Notebook on a nanobody against a Vibrio signal peptidase

The most distinctive residue of this site is a histidine in a loop of the target, set between two leucines and followed by a proline. Around it lie more greasy side chains, several aromatic rings and a few exposed strands. The target is an S26 family signal peptidase from an unclassified Vibrio, possibly one domain of the full protein; enzymes of this family cut signal peptides from exported proteins. The binder is a nanobody. Nothing here was measured: structures and outcomes alike came from a structure prediction model.

Target sequence: ERGAVYAFQAKNMQPFYKDGTRMVKILTGMPGDKVEINDKWKITVNGDVVGEGLQLAGKLHLPESHFYGKTTLKENNYWFMGKSPFSFDSRYWGTGKNDQIIGRASPMF
Starting nanobody, the first baseline: QVQLVESGGGLVQAGGSLRLSCAASGFVVASATARWYRQAPGKEREWVAAIVINDYHRYYADSVKGRFTISRDNAKNTVYLQMNSLKPEDTAVYYCNVMLMRMNSVILPYWGQGTQVTVSA

Co-folded model of the target and the binder:
């Protein structure tokens, strides 16, 4: 469900994460959605801003412009974002797959 | 079309060395995080080494640190794994893989045929 928080597991994301590492992110894009990262460092899904910033680009040794672009998500491709401007999420590593999803996560409070 | 072809495996005595190659086509390997994985019979595939975009950082699994070196030749669009001081425990099929680190990229789901490394005692 778009906008819900999911627990999902890393799969083939070394050296950044071991396989099976649990992550909690917001599912912000689903198959058919249009995702854009622009030169104002805004990440949008179907025109709605879902995140801002490319603060980790320097740690990856890439210019921010490496990550700009537009795409329409294909089948079995989901876009995950964290709330923090320092979240390591789909803006850098692309989509997660359905088989990485563990389940919905309750908000933490 | 993205393609990765591993080569350079073989039979070697413990303490010996091998260099594995991963020839890439359909993308520029310098713009990707390249990785080596291995799978021994009856075991799950495990990560071995990675070279992050632009050669700034190389990472290794603890079991191979100090013995294996990952490298890249951008002119040949090829990634290498130099394996020194080989042990029988290093026996496995070795696979290369890439993360393109782009919004519209797909982590390659294909793990090819790999290249067999056998280390005799």
């Amino acid at each position: 469900e778009r906008g819900a928080v999911y627990a999902f597991q890393a799969k083939n994301m070394q050296p950044f994460y071991k396989d099976g590492t649990r992550m909690v992110k917001i599912l912000t894009g689903m198959p058919g959605d249009k995702v854009e990262i622009n030169d104002k460092w805004k990440i949008t899904v179907n025109g709605d801003v879902v995140g801002e910033g490319l603060q980790l680009a320097g740690k990856l040794h890439l210019p921010e412009s490496h990550f700009y672009g537009k795409t329409t998500l294909k089948e079995n491709n989901y876009w995950f974002m964290g709330k923090s401007p320092f979240s390591f999420d789909s803006r850098y590593w692309g989509t997660g797959k359905n088989d990485q999803i563990i389940g919905r996560a309750s908000p933490m409070f | 079309q993205v393609q990765l072809v591993e080569s350079g495996g073989g039979l070697v005595q413990a303490g010996g060395s091998l260099r594995l190659s991963c020839a890439a086509s359909g993308f520029v390997v310098a713009s990707a995080t390249a990785r080596w994985y291995r799978q021994a019979p009856g075991k799950e595939r495990e990560w071995v080494a990675a070279i992050v975009i632009n050669d700034y950082h190389r990472y290794y699994a603890d079991s191979v640190k100090g013995r294996f070196t990952i490298s890249r030749d951008n002119a040949k669009n090829t990634v290498y794994l130099q394996m020194n001081s080989l042990k029988p425990e290093d026996t496995a099929v070795y696979y290369c893989n890439v993360m393109l680190m782009r919004m519209n990229s797909v982590i390659l789901p294909y793990w090819g045929q790999g290249t067999q490394v056998t280390v005799s005692a």

Both chains are numbered sequentially from their first residue. The histidine is the target's H61. In the starting model the binder met it with CDR2, where N54, Y56 and H57 all reached it and I53 lay against the target's L62. In CDR1, the side chain of R35 hydrogen-bonded to the backbone of the target's N12 and Q14. In CDR3, M99 sat on F16, M101 sat among F16, L60 and F88, and M103 reached a patch formed by V35, E36, I37, G69, K70, T71 and W79. Each mutant below was compared with the baseline of its moment.

The first mutant carried two substitutions, S31N in CDR1 and I107N in CDR3. The S31N, I107N variant was predicted to engage the target about as strongly as the baseline did, so the baseline stayed. Residue 31 grazed the target's H66 before and after. I107 had only skimmed N12, and N107 made similarly light contact with K11, N12, M13 and W93. Such weak contacts on both sides fit a result that hardly moved.

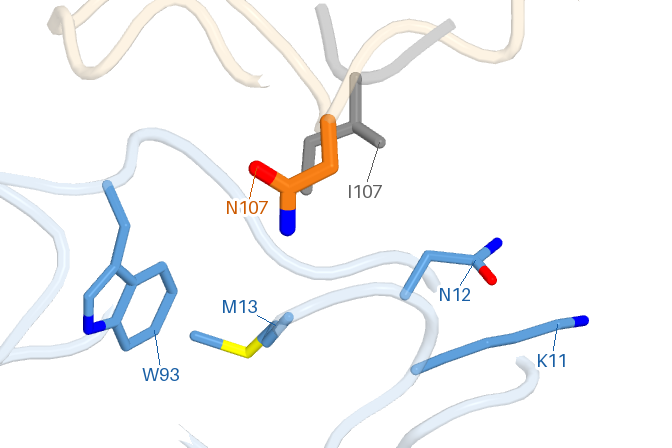
Close-up of I107N with the target's K11, N12, M13 and W93; the old side chain is gray, the new one orange and the target's residues blue. In every panel, a dashed line is a polar contact in that particular model; the discussion ignores those that don't recur across predictions.

The next mutant paired M99G with M101R, both in CDR3. In this variant, recognition of the target was predicted to be far poorer, and the baseline was kept. M99 had rested on F16, and M101 on F16, L60 and F88, with a hydrogen bond from its own backbone to H66. The model could not place either new residue with any certainty. A charged arginine probably suits that greasy pocket badly, though the loss of M99 may have counted as well.

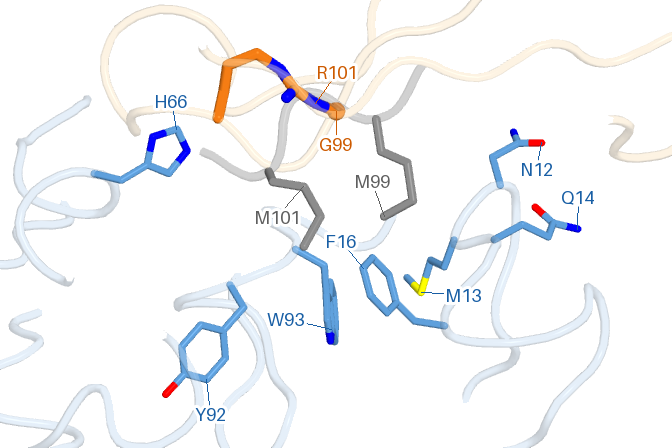
Close-up of M99G and M101R, with the target's N12, M13, Q14, F16, H66, Y92 and W93.

S105R changed a CDR3 serine that had no lasting contact with the target. Predicted binding affinity following S105R turned out lower, and the baseline did not change. The arginine was not placed reliably, so the contacts do not explain the loss; arginine is much larger than serine, and may simply have lacked room.

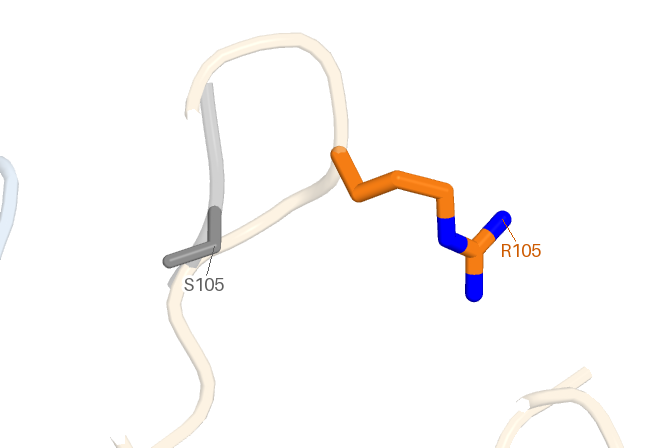
Close-up of S105R, the variant laid onto the earlier design's pose; no target residue is close enough to be drawn.

A30R placed an arginine in CDR1. The A30R variant was predicted to engage the target about as strongly as the baseline did, and was not carried forward. Neither the alanine nor the arginine held any steady contact with the target, which suggests that this position lies outside the working interface.

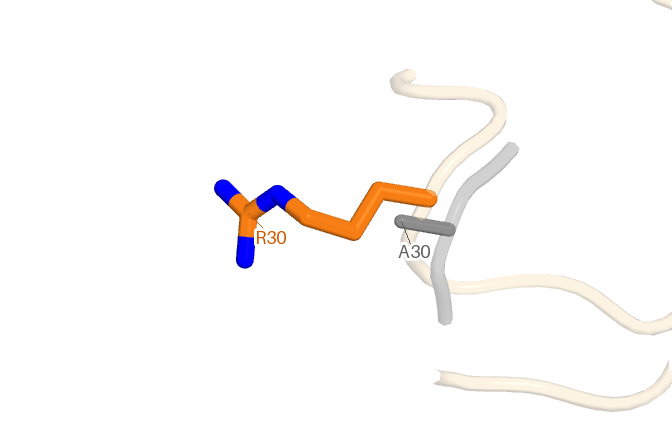
Close-up of A30R; no target residue is close enough to be drawn.

Two CDR2 substitutions came together next, I53G and Y56G. In the I53G, Y56G variant, recognition of the target was predicted to be better, and this mutant became the new baseline. I53 had lain against L62 and Y56 against H61; G53 only brushed L60, H61 and L62, and G56 touched nothing steadily. The N54 side chain lost its hydrogen bond to the backbone of H61, and M99 left F16. In return, T33 settled on F16, and Y37 lay against N12 and hydrogen-bonded to its backbone. Removing two bulky side chains may have let the binder sit differently, but the pair cannot be separated.

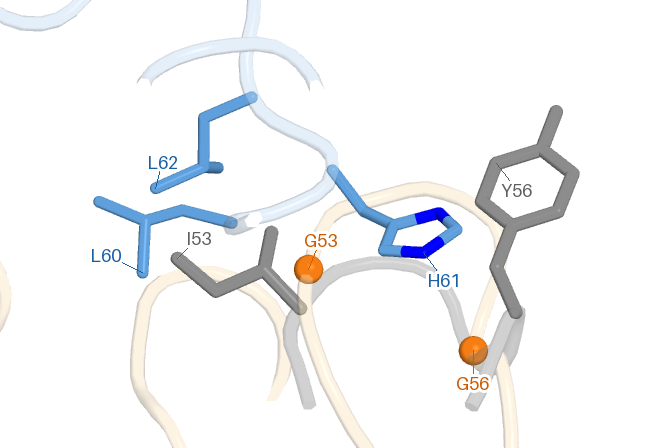
Close-up of I53G and Y56G, with the target's L60, H61 and L62.

V52L in CDR2 was then joined to M101L in CDR3. Predicted binding affinity following V52L and M101L turned out lower, and the glycine-bearing baseline stayed. Residue 52 kept the same neighbors, P15, F16, L60 and H61. Residue 101 kept L60, L62 and its backbone bond to H66, but exchanged F88 for W93. Y37 lost its bond to the backbone of N12. Both changes swap one greasy side chain for another, and the contacts do not show which one did the harm.

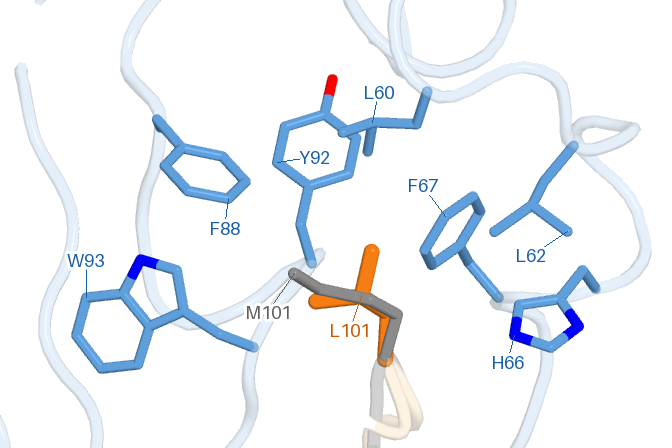
Close-up of M101L, with the target's L60, L62, H66, F67, F88, Y92 and W93.

D55E tested a CDR2 aspartate that hydrogen-bonded to H61 and lay against it. The D55E variant was predicted to engage the target far less strongly than the baseline did, and was dropped. The model found no dependable position for the glutamate. Since both residues are acidic and glutamate is only longer, the fit at H61 seems to depend on length as well as charge.

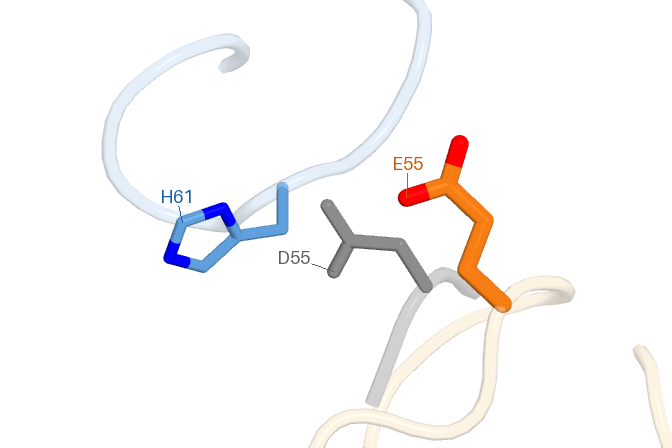
Close-up of D55E, with the target's H61.

The following mutant combined S31N in CDR1 with N104G in CDR3. In the S31N, N104G variant, recognition of the target was predicted to be poorer, and the baseline held. N31 lost the faint contact with H66, while G104 skimmed T71, G94 and T95 where N104 had skimmed T71 alone. M99 gained F16, but neighboring R102 lost its backbone-to-backbone hydrogen bonds with Y92 and G94. Those lost bonds may account for the drop; the pair does not say which substitution caused it.

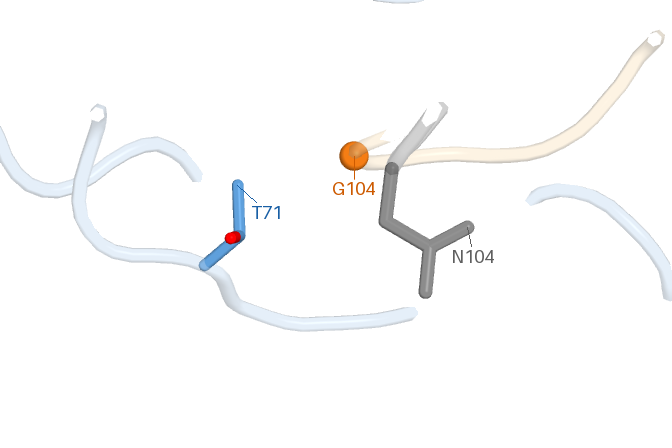
Close-up of N104G, with the target's T71.

N54G stripped the side chain from a CDR2 residue whose backbone was bonded to the backbone of H61. Predicted binding affinity following N54G turned out far lower, and the baseline was unchanged. G54 merely grazed H61 and L62. T33 also came away from F16, and V52 from F16 and L60. Glycine has a backbone too, so the lost bond suggests that the loop itself had shifted.

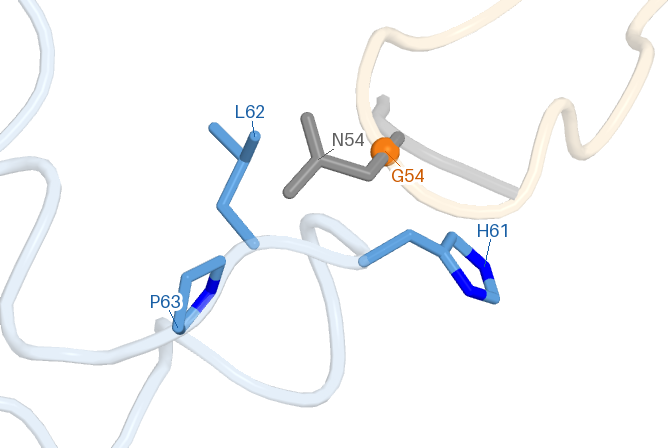
Close-up of N54G, with the target's H61, L62 and P63.

Y59W in CDR2 and I107F in CDR3 were tried together. The Y59W, I107F variant was predicted to engage the target less strongly than the baseline did, and was not kept. Y59 had rested on P15 and hydrogen-bonded to H61; W59 touched P15, F16 and H61 without that bond. I107 had lain against W93 and M108, with backbone hydrogen bonds to T95 and Q100. F107 met M13 and W93, and both bonds were gone. The larger phenylalanine may have pushed this stretch out of place, but the tryptophan could share the blame.

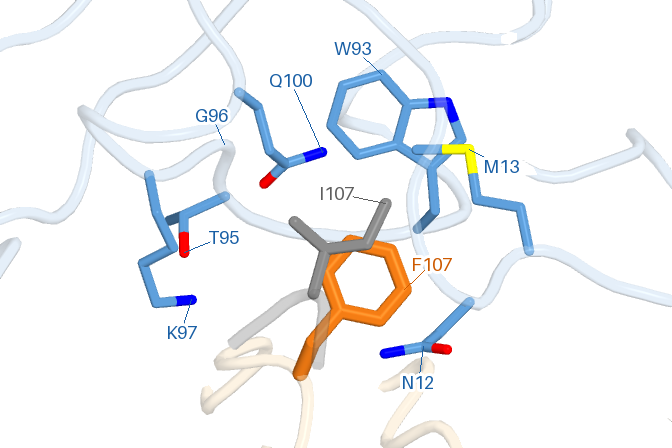
Close-up of I107F, with the target's N12, M13, W93, T95, G96, K97 and Q100.

R35I in CDR1 was paired with D55T in CDR2. In the R35I, D55T variant, recognition of the target was predicted to be far poorer, and the baseline remained. R35 had hydrogen-bonded through its side chain to the backbone of N12 and Q14, and D55 to H61. Neither replacement could be placed with confidence. Isoleucine cannot make side-chain hydrogen bonds and threonine carries no charge, so either change could have hurt.

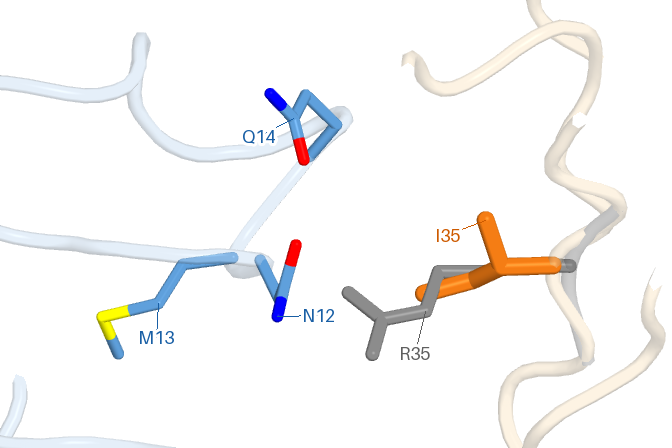
Close-up of R35I, the variant laid onto the earlier design's pose, with the target's N12, M13 and Q14.

M103Q changed the CDR3 methionine resting on V35, I37, G69, K70, T71 and W79. Predicted binding affinity following M103Q turned out lower, and the baseline stayed. Q103 left that whole patch and only grazed H66. Backbone bonds from R102 to G94 and from S105 to T95 went too, as did the Y37 bond to N12. A polar glutamine is probably a poor match for a patch lined by valine, isoleucine and tryptophan.

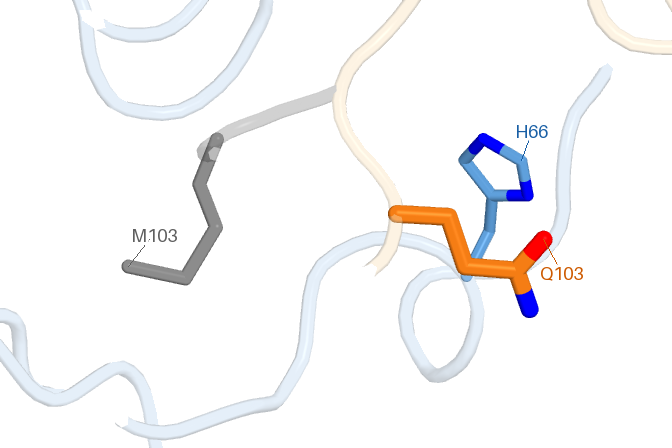
Close-up of M103Q, the old binder laid onto the new pose, with the target's H66.

R102E and I107V, both in CDR3, came next. The R102E, I107V variant was predicted to engage the target far less strongly than the baseline did, and was set aside. R102 had made backbone hydrogen bonds with Y92 and G94, and I107 had held W93, M108, T95 and Q100. Neither new residue was placed reliably. Glutamate reverses the charge of arginine while valine is a mild change from isoleucine, so R102E is the likelier cause, though not an isolated one.

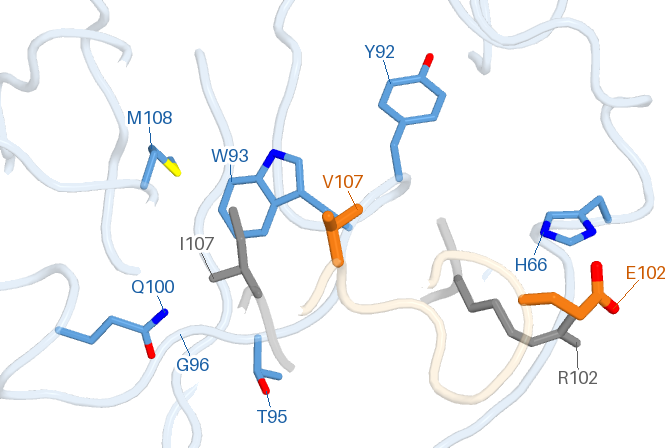
Close-up of R102E and I107V, the variant laid onto the earlier design's pose, with the target's H66, Y92, W93, T95, G96, Q100 and M108.

I107N returned, now alone and beside G53 and G56. In the I107N variant, recognition of the target was predicted to be better, and it became the new baseline. N107 kept its place against W93 and its backbone bonds to T95 and Q100, but gave up M108. Elsewhere, N54 came to rest on L62. These small changes do not clearly explain the gain; they show only that a polar side chain was accepted here.

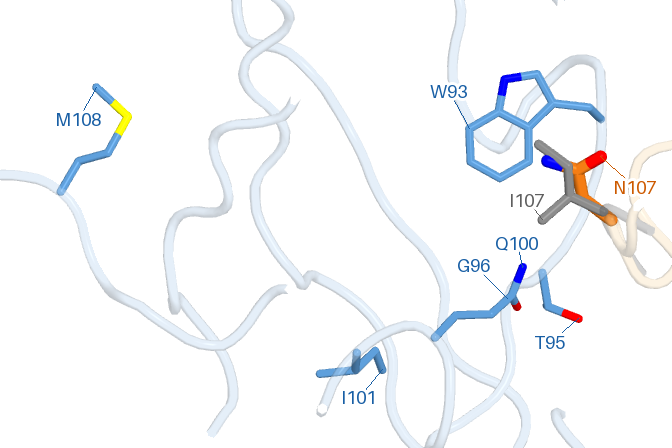
Close-up of I107N, with the target's W93, T95, G96, Q100, I101 and M108.

R102A cut the CDR3 arginine back to a methyl group. Predicted binding affinity following R102A turned out far lower, and the baseline with N107 stayed. R102 had lain against H66 and made backbone bonds with Y92 and G94. A102 kept the bond to Y92 and touched its side, but lost H66 and G94. The short alanine probably could not replace the arginine's reach.

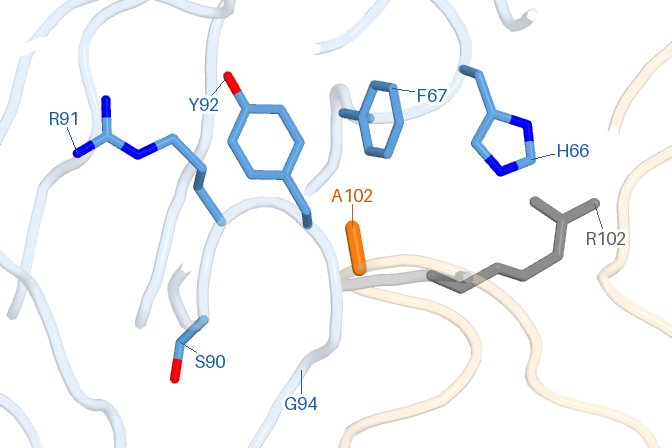
Close-up of R102A, with the target's H66, F67, S90, R91, Y92 and G94.

L108N altered a CDR3 leucine that lay against K97. The L108N variant was predicted to engage the target about as strongly as the baseline did, and was not adopted. N108 had no steady contact, and N54 left L62. Losing the K97 contact made little difference, so that contact probably contributes little.

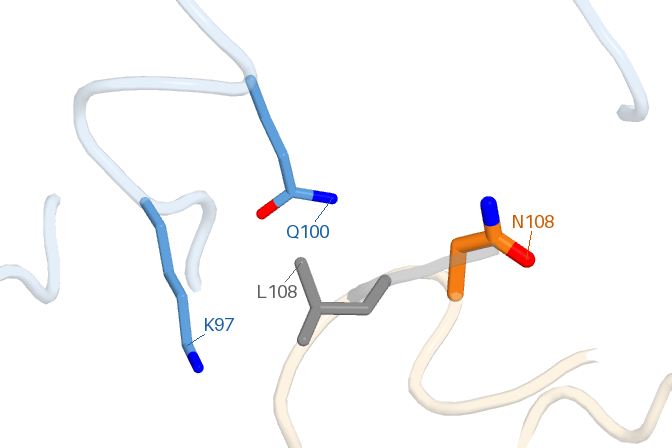
Close-up of L108N, with the target's K97 and Q100.

R35F in CDR1 was combined with L108Q in CDR3. In the R35F, L108Q variant, recognition of the target was predicted to be far poorer, and the baseline stayed. F35 rested on F16 but lacked the arginine's bonds to the backbone of N12 and Q14, and Y37 lost its bond to Q14. Q108 only skimmed K97 and Q100. New contacts appeared, including a salt bridge from the binder's E44 to K11, without making up the loss. An aromatic ring cannot replace arginine's hydrogen bonds, which is the likelier reason.

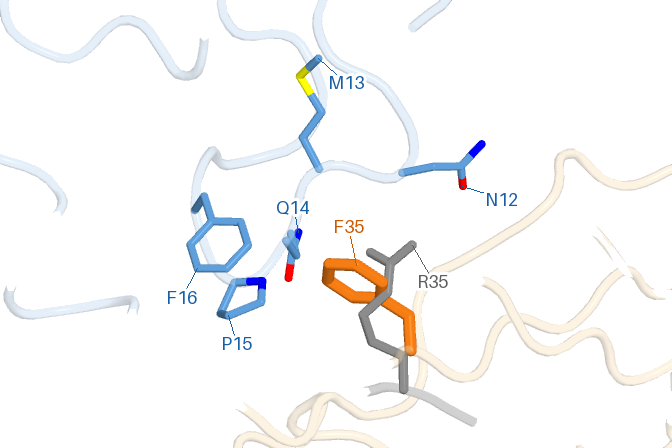
Close-up of R35F, with the target's N12, M13, Q14, P15 and F16.

N104G was tested on its own. Predicted binding affinity following N104G turned out lower, and the baseline was retained. Both the asparagine and the glycine merely grazed T71. V52 gained P15, but the side chain of neighboring S105 lost its hydrogen bond to the backbone of W93. The direct contact hardly changed, so the asparagine may matter more for holding the loop than for touching the target.

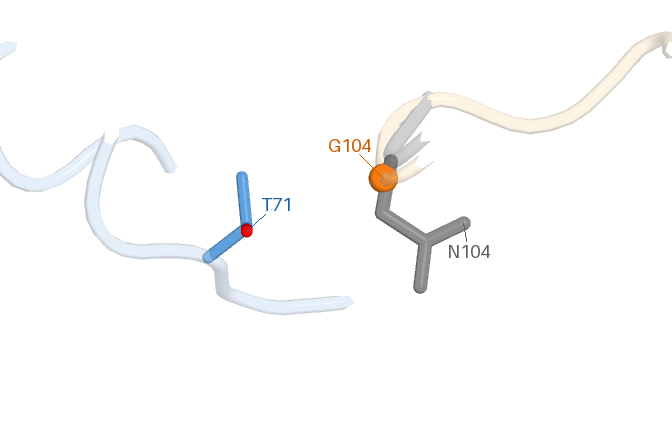
Close-up of N104G, with the target's T71.

M101L was also tested alone, this time beside N107. The M101L variant was predicted to engage the target more strongly than the baseline did, and it was carried forward. L101 kept F88 and the backbone bond to H66, and exchanged L60 for L62. M99 moved from F88 to M13 and F16, and V52 gained P15, while N54 lost L62. Leucine is as greasy as methionine, so it suits these neighbors, and the regained M99 contacts may have helped.

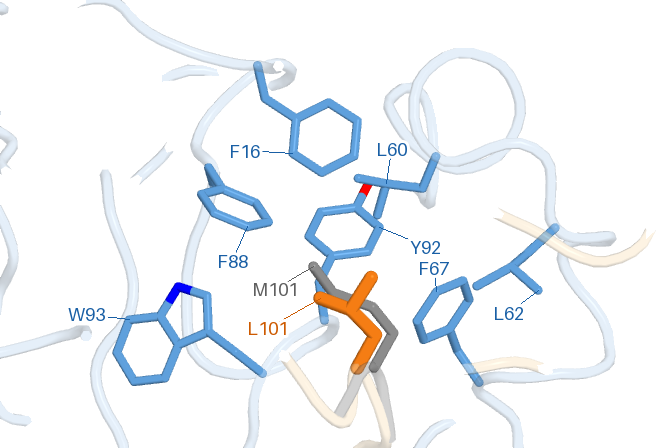
Close-up of M101L, with the target's F16, L60, L62, F67, F88, Y92 and W93.

That mutant was the best of the series. It carries I53G, Y56G, M101L and I107N, and was predicted to bind far more strongly than the starting nanobody, with a confidently modelled interface.

Final nanobody: QVQLVESGGGLVQAGGSLRLSCAASGFVVASATARWYRQAPGKEREWVAAIVGNDGHRYYADSVKGRFTISRDNAKNTVYLQMNSLKPEDTAVYYCNVMLLRMNSVNLPYWGQGTQVTVSA

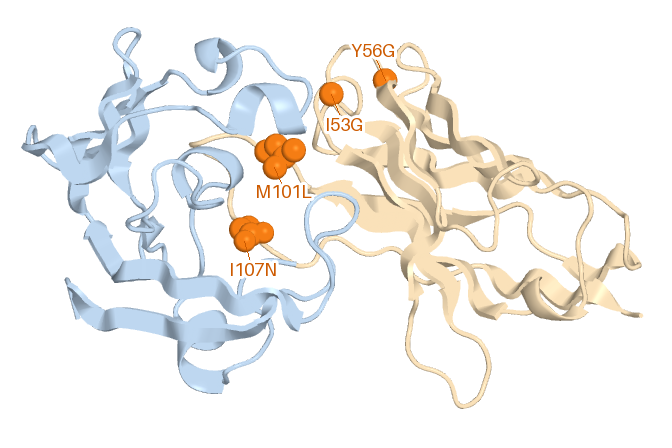
The whole final complex, target pale blue and binder pale orange, with the side chains that differ from the start shown as orange spheres.

What the predictions favor for this target is a binder that holds H61 with a short acidic side chain. D55 did this, and even glutamate brought a large predicted loss. N54 beside it should stay, since glycine there was also very costly. At 53 and 56, by contrast, the glycine pair was favored over isoleucine and tyrosine, though their shares are unknown.

Arginine is favored at 35, where its side chain bonds to the backbone of N12 and Q14. Both replacements came with a second change, so the case is strong but not isolated. Arginine is also favored at 102, beside H66, Y92 and G94, where alanine alone was enough for a large loss.

The greasy parts of the site call for greasy side chains: methionine at 103, against the patch around V35, I37 and W79, and leucine at 101, near L62 and F88. Glutamine at 103 was worse, and arginine at 101 failed in company with M99G. At 107, asparagine was favored over isoleucine in the improved background; phenylalanine and valine were seen only in losing pairs. Glycine at 104 and arginine at 105 are best avoided. Positions 30 and 108 tolerated the single changes tried, so they offer little to gain. V52L and Y59W appeared only in pairs, and remain open questions.